# Minibinder mutations against the T6SS transcription factor RovC-like DNA binding domain-containing protein

Target sequence: MPAELELDPDVDDQAPDGPDVTPYDEAHFVTYLRLLDAKADGAHWTEVARIVLHRDPDREEARTRRCFESHMVRAQWMTKRGYRRLLEQSVEQARRPRS

Starting binder sequence: MSKKERKKMEKKVEKKVEKLLGKIMKKAPPFPKETRILYMLIQTILLAKELGALEFLSEELLEKIVEKMNKKVEKRRGKSELKKPKLQ

Computed backbone of the complex, before any changes:
């Protein structure tokens, strides 16, 4: 694996929902991949939240559900549009270095 | 860079990324298709970035590389799935 992918970063209550790939997204690519893998396995969202997101649905069900749902939506967006945005943004950064 | 030199560089980048991605996919978990495709898309972009070759990685080339690798993975898994009994 490239060294840039973090395996288990802390997650916020809400994933990004904008049209561009953010630094948060880049830090959470592995999180998104694990969510997609768990969905394909048919795992219950409460188990996924515990294992992948480190959230306890028994203590904070509504907050945990929002965390899970927003990150799952974001993971799905990555498969449809986000990867293309990642490429576009990366190319733009390579052509116009900021520092 | 001339048009001819760019095309040569694009072919070099394609071949090198395909080789490296192939190694990554041999070690990768058996992701379902949706996850596998995203994994390959991200890895291809990161590989090109590491190689300093992002300028040669068009969206068309990215998708070409991933499609070719996905076909290889599906062929490999097709053999495995025929062998594996369905869950009872």
């Amino acid at each position: 694996m490239p060294a840039e992918l973090e395996l288990d970063p802390d997650v916020d209550d809400q994933a990004p929902d904008g049209p561009d790939v953010t630094p948060y997204d880049e830090a959470h690519f592995v999180t998104y991949l694990r969510l997609l893998d768990a969905k394909a396995d048919g795992a219950h969202w409460t188990e996924v939240a515990r294992i992948v997101l480190h959230r306890d649905p028994d203590r904070e069900e509504a907050r945990t559900r929002r965390c899970f749902e927003s990150h799952m939506v974001r993971a799905q967006w990555m498969t449809k549009r986000g990867y293309r945005r990642l490429l576009e943004q990366s190319v733009e950064q390579a052509r116009r270095p900021r520092s | 860079m001339s048009k001819k030199e760019r095309k040569k560089m694009e072919k070099k980048v394609e071949k090198k990324v395909e080789k490296l991605l192939g190694k990554i996919m041999k070690k990768a978990p058996p992701f379902p298709k949706e996850t596998r495709i995203l994994y390959m898309l991200i890895q291809t972009i990161l590989l090109a970035k590491e190689l300093g070759a992002l300028e040669f990685l068009s969206e068309e080339l990215l998708e070409k590389i991933v499609e070719k690798m996905n076909k290889k993975v599906e062929k490999r898994r097709g053999k495995s799935e025929l062998k594996k009994p369905k869950l009872q």

Every structure here, and every gain, loss or lack of change in binding, is a computational estimate rather than a measurement.

## T35W and Y39W

T35 and Y39, in binder helix 2, both rest against target L33. What does making both tryptophan do to the interaction?

It is predicted to loosen it. No reliable bound arrangement emerges. Two bulky rings may crowd L33, though neither mutation can be blamed individually.

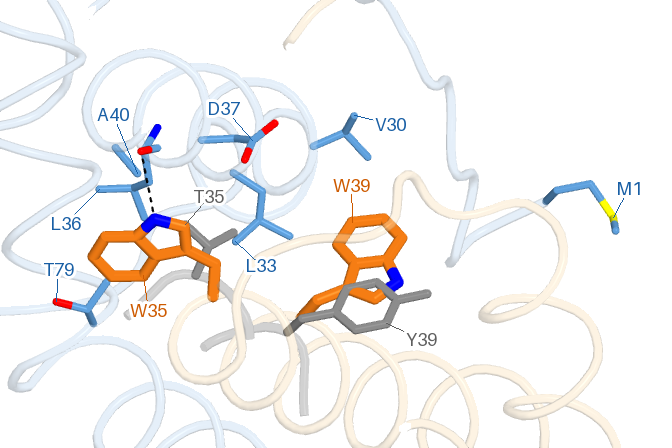
T35W and Y39W near target V30, L33 and D37, with old side chains gray, new ones orange and target residues blue. Only one of the repeated predictions is pictured each time, with dashes for its possible hydrogen bonds; the text counts only contacts that most of the models share.

## K49H and L54Y

Binder K49, in helix 2, has no steady target contact, while loop residue L54 touches target S90. If only improvements are worth making, does K49H with L54Y qualify?

It doesn't; predicted binding falls sharply. The mutant cannot be placed reliably on the target, so contacts do not reveal which mutation is responsible.

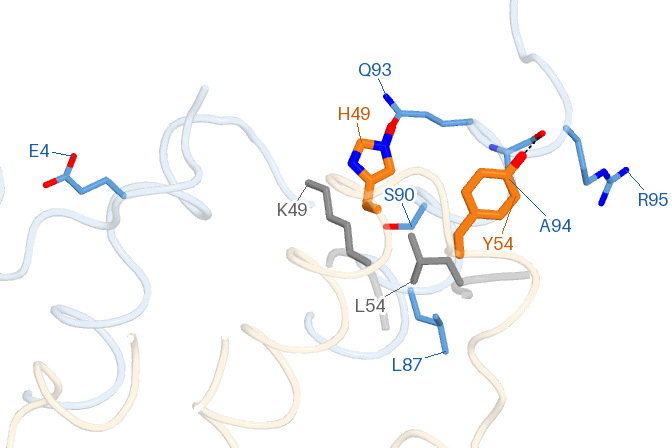
K49H and L54Y near target E4, S90 and A94.

## K49R

The uncontacted lysine at binder position 49 now becomes arginine. How would you summarise the consequence?

Predicted binding is enhanced. R49 forms a salt bridge with target E26 and a hydrogen bond to target S90, although binder P32 leaves target A40. Arginine's longer reach and broad guanidinium group probably let it engage both partners. K49R joins the parent sequence, the design on which each new mutant is built and against which it is judged.

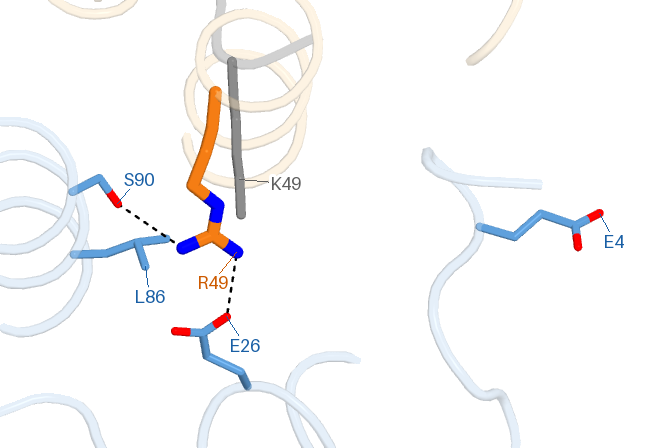
K49R near target E26, L86 and S90.

## I45K

Binder I45, in helix 2, sits against target L86 and L87. True or false: the I45K mutant binds less tightly than the parent sequence.

True, and by a wide predicted margin. No dependable complex emerges, plausibly because burying a charge against two leucines is costly.

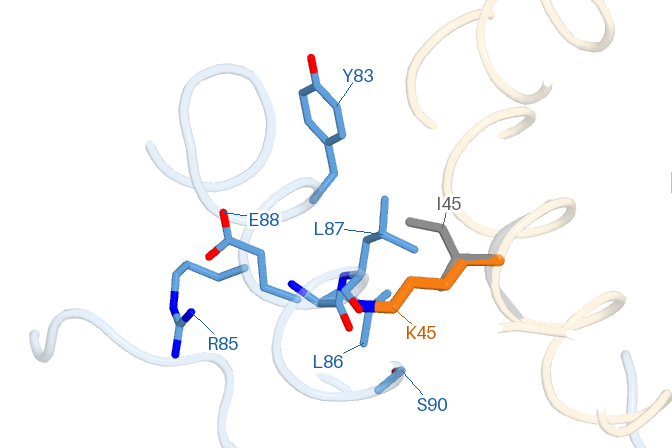
I45K, laid onto the parent sequence's pose, near target Y83, L86 and L87.

## R49V

Binder R49 links target E26 and S90. Does valine here strengthen the binder's hold?

No, computed binding gets much weaker, and the binder's placement becomes uncertain. Valine can form neither side-chain bond, which likely explains the loss.

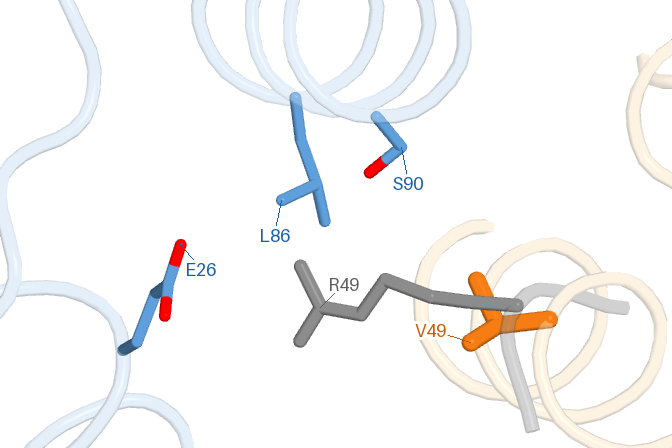
R49V near target E26, L86 and S90.

## I45F

Phenylalanine replaces binder I45, the partner of target L86 and L87. Is this affinity-enhancing, affinity-reducing or neutral?

Strongly affinity-reducing, by prediction, with no convincing docked structure. The ring is hydrophobic but may be too large for the space.

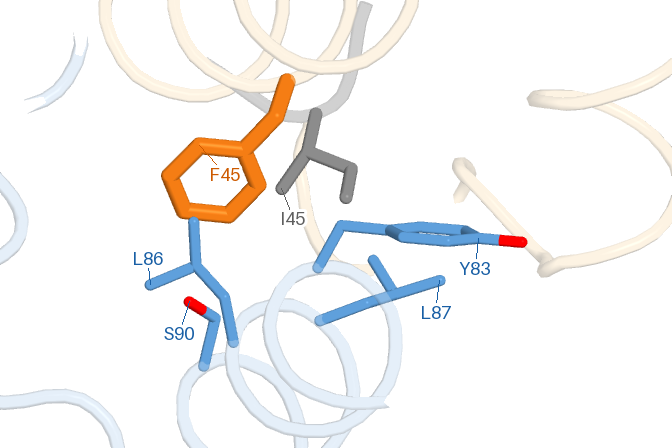
I45F near target Y83, L86 and L87.

## I42V

Binder I42, in helix 2, leans on target F29. What does shortening it to valine do to the interaction?

It greatly loosens the modelled interaction, leaving no clear binding mode. Valine is just one carbon smaller, suggesting that contact with F29 needs isoleucine's full reach.

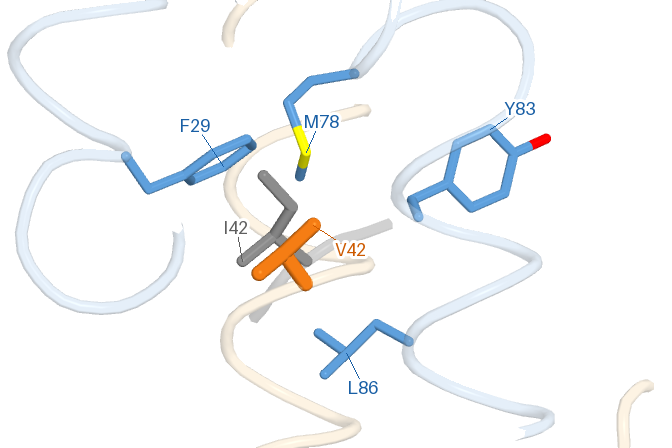
I42V near target F29, M78 and Y83.

## I42E

Binder I42, which touches target F29, becomes glutamate instead. Does this mutant earn a place in a budget reserved for improvements?

No, predicted binding goes down. E42 still reaches F29, and binder Y39 gains target V30, but binder L38 loses target M78 and binder R49 loses its hydrogen bond to target S90. A charge in this oily patch probably unsettles its neighbours.

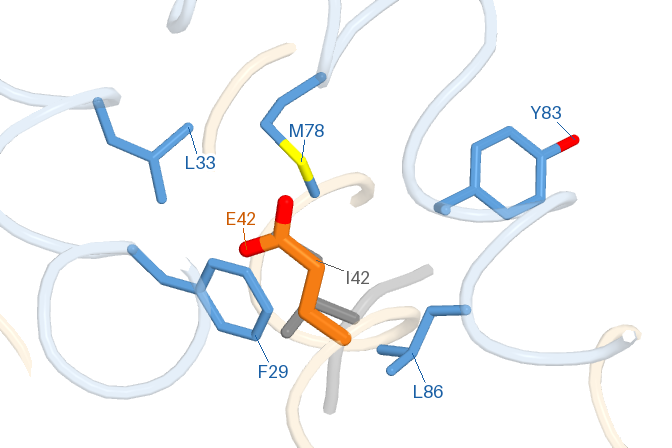
I42E near target F29, L33 and M78.

## T35M and E59Y

Binder T35 touches target L33, and E59, in binder helix 3, forms a salt bridge with target R84. What is the net effect of T35M with E59Y?

Predicted binding is reduced. M35 shifts to target L36 and D37, while Y59 finds no steady partner. Binder P29, Y39 and L46 gain target L7, V30 and L86 respectively, and binder L38 loses target M78. The missing salt bridge may outweigh the gains, but neither mutation is tested alone.

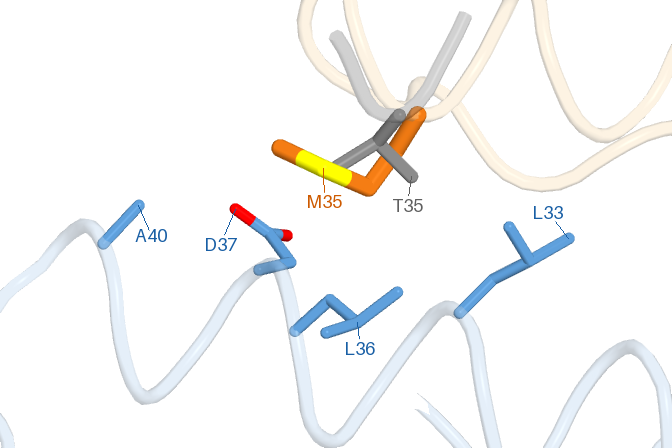
T35M near target L33, L36 and D37.

## L38M

Binder L38, in helix 2, nestles among target L33, M78, T79 and Y83. True or false: methionine here gives weaker binding than the parent sequence.

True, in the prediction. M38 keeps the same partners and binder F31 gains target D37, so the contacts do not explain the decline.

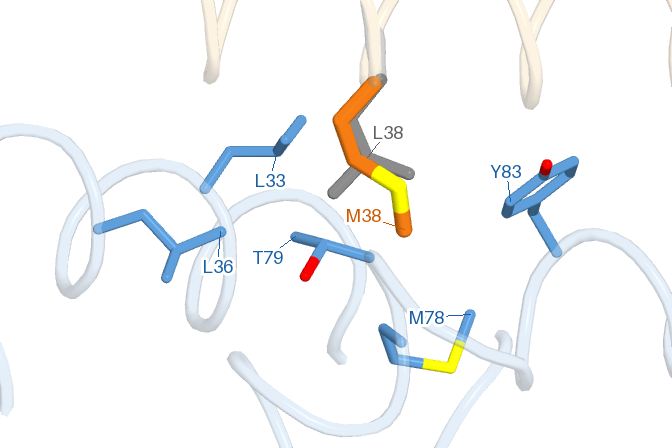
L38M near target L33, M78, T79 and Y83.

## I45L

Binder I45, lying against target L86 and L87, becomes its isomer leucine. Does that strengthen the grip?

No, binding is expected to be far weaker, and no trustworthy complex forms. With lysine and phenylalanine also faring badly, the site appears to need isoleucine's particular branched shape.

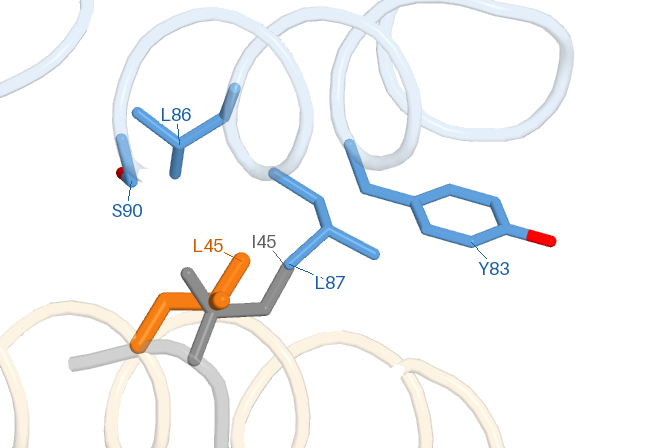
I45L near target Y83, L86 and L87.

## L41R

Binder L41, in helix 2, contacts target Y83. Would you class L41R as raising affinity, lowering it or neutral?

It raises predicted affinity greatly. R41 still lies against Y83. Binder F31 gains target D37, binder P32 moves from target D37 to A40, and binder L54 gains target A94. Arginine may suit the aromatic ring while keeping its charge near water, though the wider adjustments could also contribute. L41R joins K49R in the parent sequence.

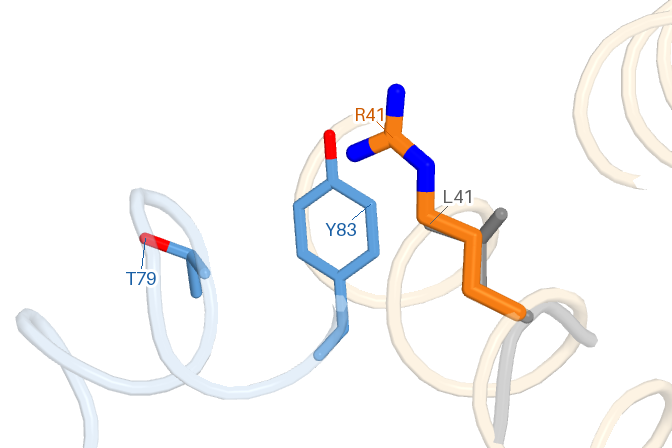
L41R near target T79 and Y83.

## L57I

Binder loop residue L57 rests on target L87. How does isoleucine here affect the interaction?

Little changes; the modelled interaction holds. I57 only grazes target L87 and V91, suggesting that this loop position tolerates looser packing. The parent sequence keeps L57.

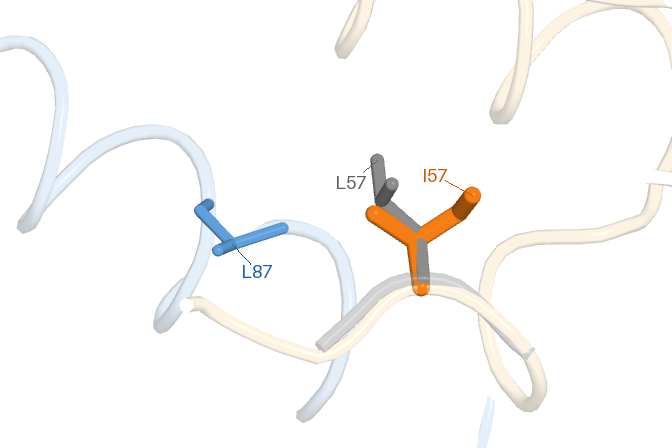
L57I near target L87.

## E34R

Binder E34, in helix 2, makes no lasting target contact. Does reversing its charge with arginine qualify as an improvement?

It doesn't; computed binding drops. R34 also lacks a steady partner, and binder F31, P32 and L54 lose target D37, A40 and A94 respectively. The charge reversal may indirectly alter how the binder sits.

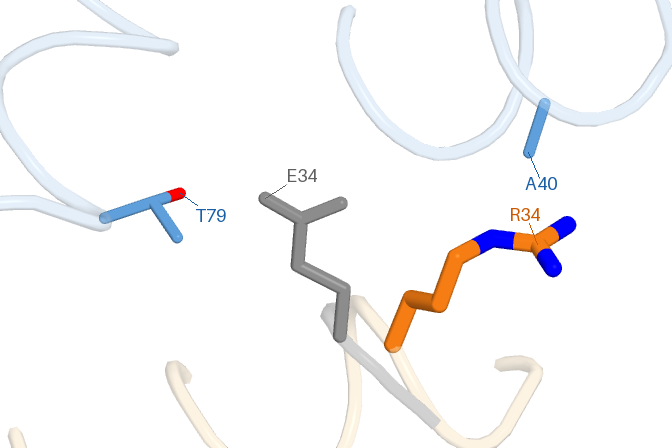
E34R near target A40 and T79.

## L38A and E63Q

Binder L38 now contacts target L33, M78 and T79, while E63, in binder helix 3, just brushes target Y83. In brief, what follows from L38A with E63Q?

Predicted binding is greatly reduced. A38 retains only T79, and Q63 has no steady contact. Binder R49 loses its hydrogen bond to target S90, and binder L54 loses target A94. A cavity at position 38 is a plausible cause, but E63Q may contribute.

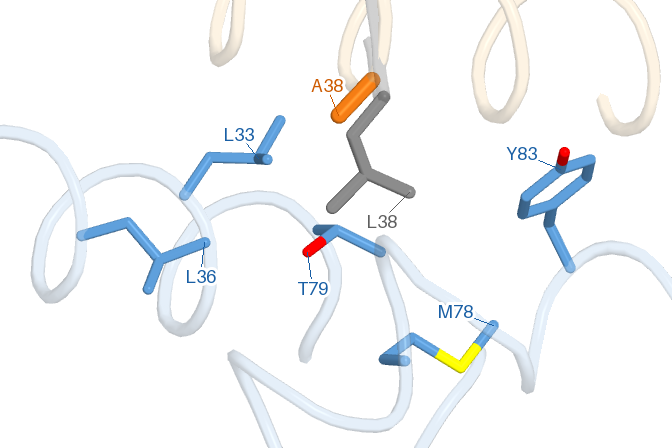
L38A near target L33, M78 and T79.

## F31Y and L54A

In the binder's loops, F31 touches target D37, and L54 touches target S90 and A94. True or false: F31Y with L54A binds less tightly than the parent sequence.

False; it is predicted to bind more tightly. Y31 reaches target L33 as well as D37, A54 keeps only S90, and binder R49 now also presses against S90. Tyrosine may extend the packing while alanine makes room for R49, but their contributions cannot be separated. Both mutations are kept.

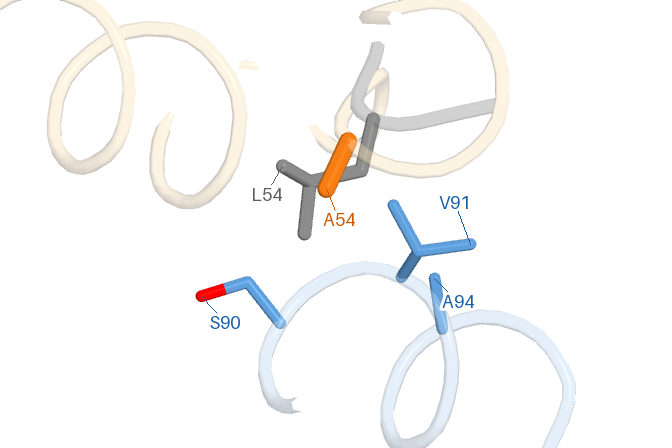
L54A near target S90, V91 and A94.

## What this target wants from a binder

The best design carries F31Y, L41R, K49R and L54A. Its interface is modelled with confidence, and it is predicted to bind far better than the starting binder.

Final sequence: MSKKERKKMEKKVEKKVEKLLGKIMKKAPPYPKETRILYMRIQTILLARELGAAEFLSEELLEKIVEKMNKKVEKRRGKSELKKPKLQ

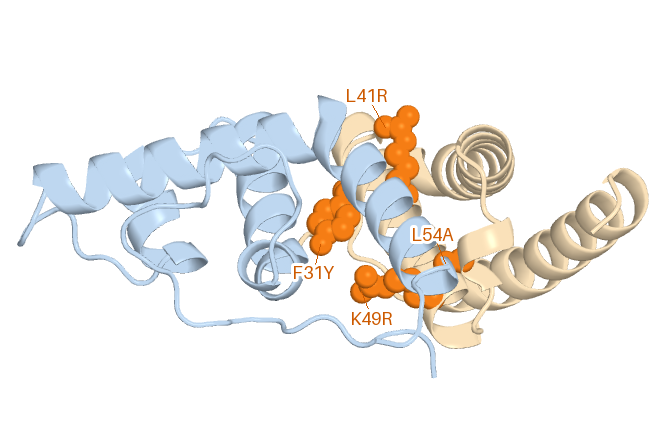
The final complex, with the target pale blue, the binder pale orange and side chains that differ from the start as orange spheres.

The predictions favor a closely fitted hydrophobic core on binder helix 2: L38 against target L33, M78 and T79, I42 against target F29, and I45 against target L86 and L87. They favor arginine at binder position 41, beside target Y83, and at 49, bridging target E26 and S90. The binder's loops allow more latitude, with Y31 and A54 favored as a pair and either leucine or isoleucine accepted at 57.

In the binder, the predictions argue against charge at 42 or 45, and even against conservative core swaps such as L38M, I42V and I45L. They also disfavor valine at 49, arginine at 34 and paired tryptophans at 35 and 39. Keeping the salt bridge from binder E59 to target R84 looks prudent, though that evidence comes only from a double mutant.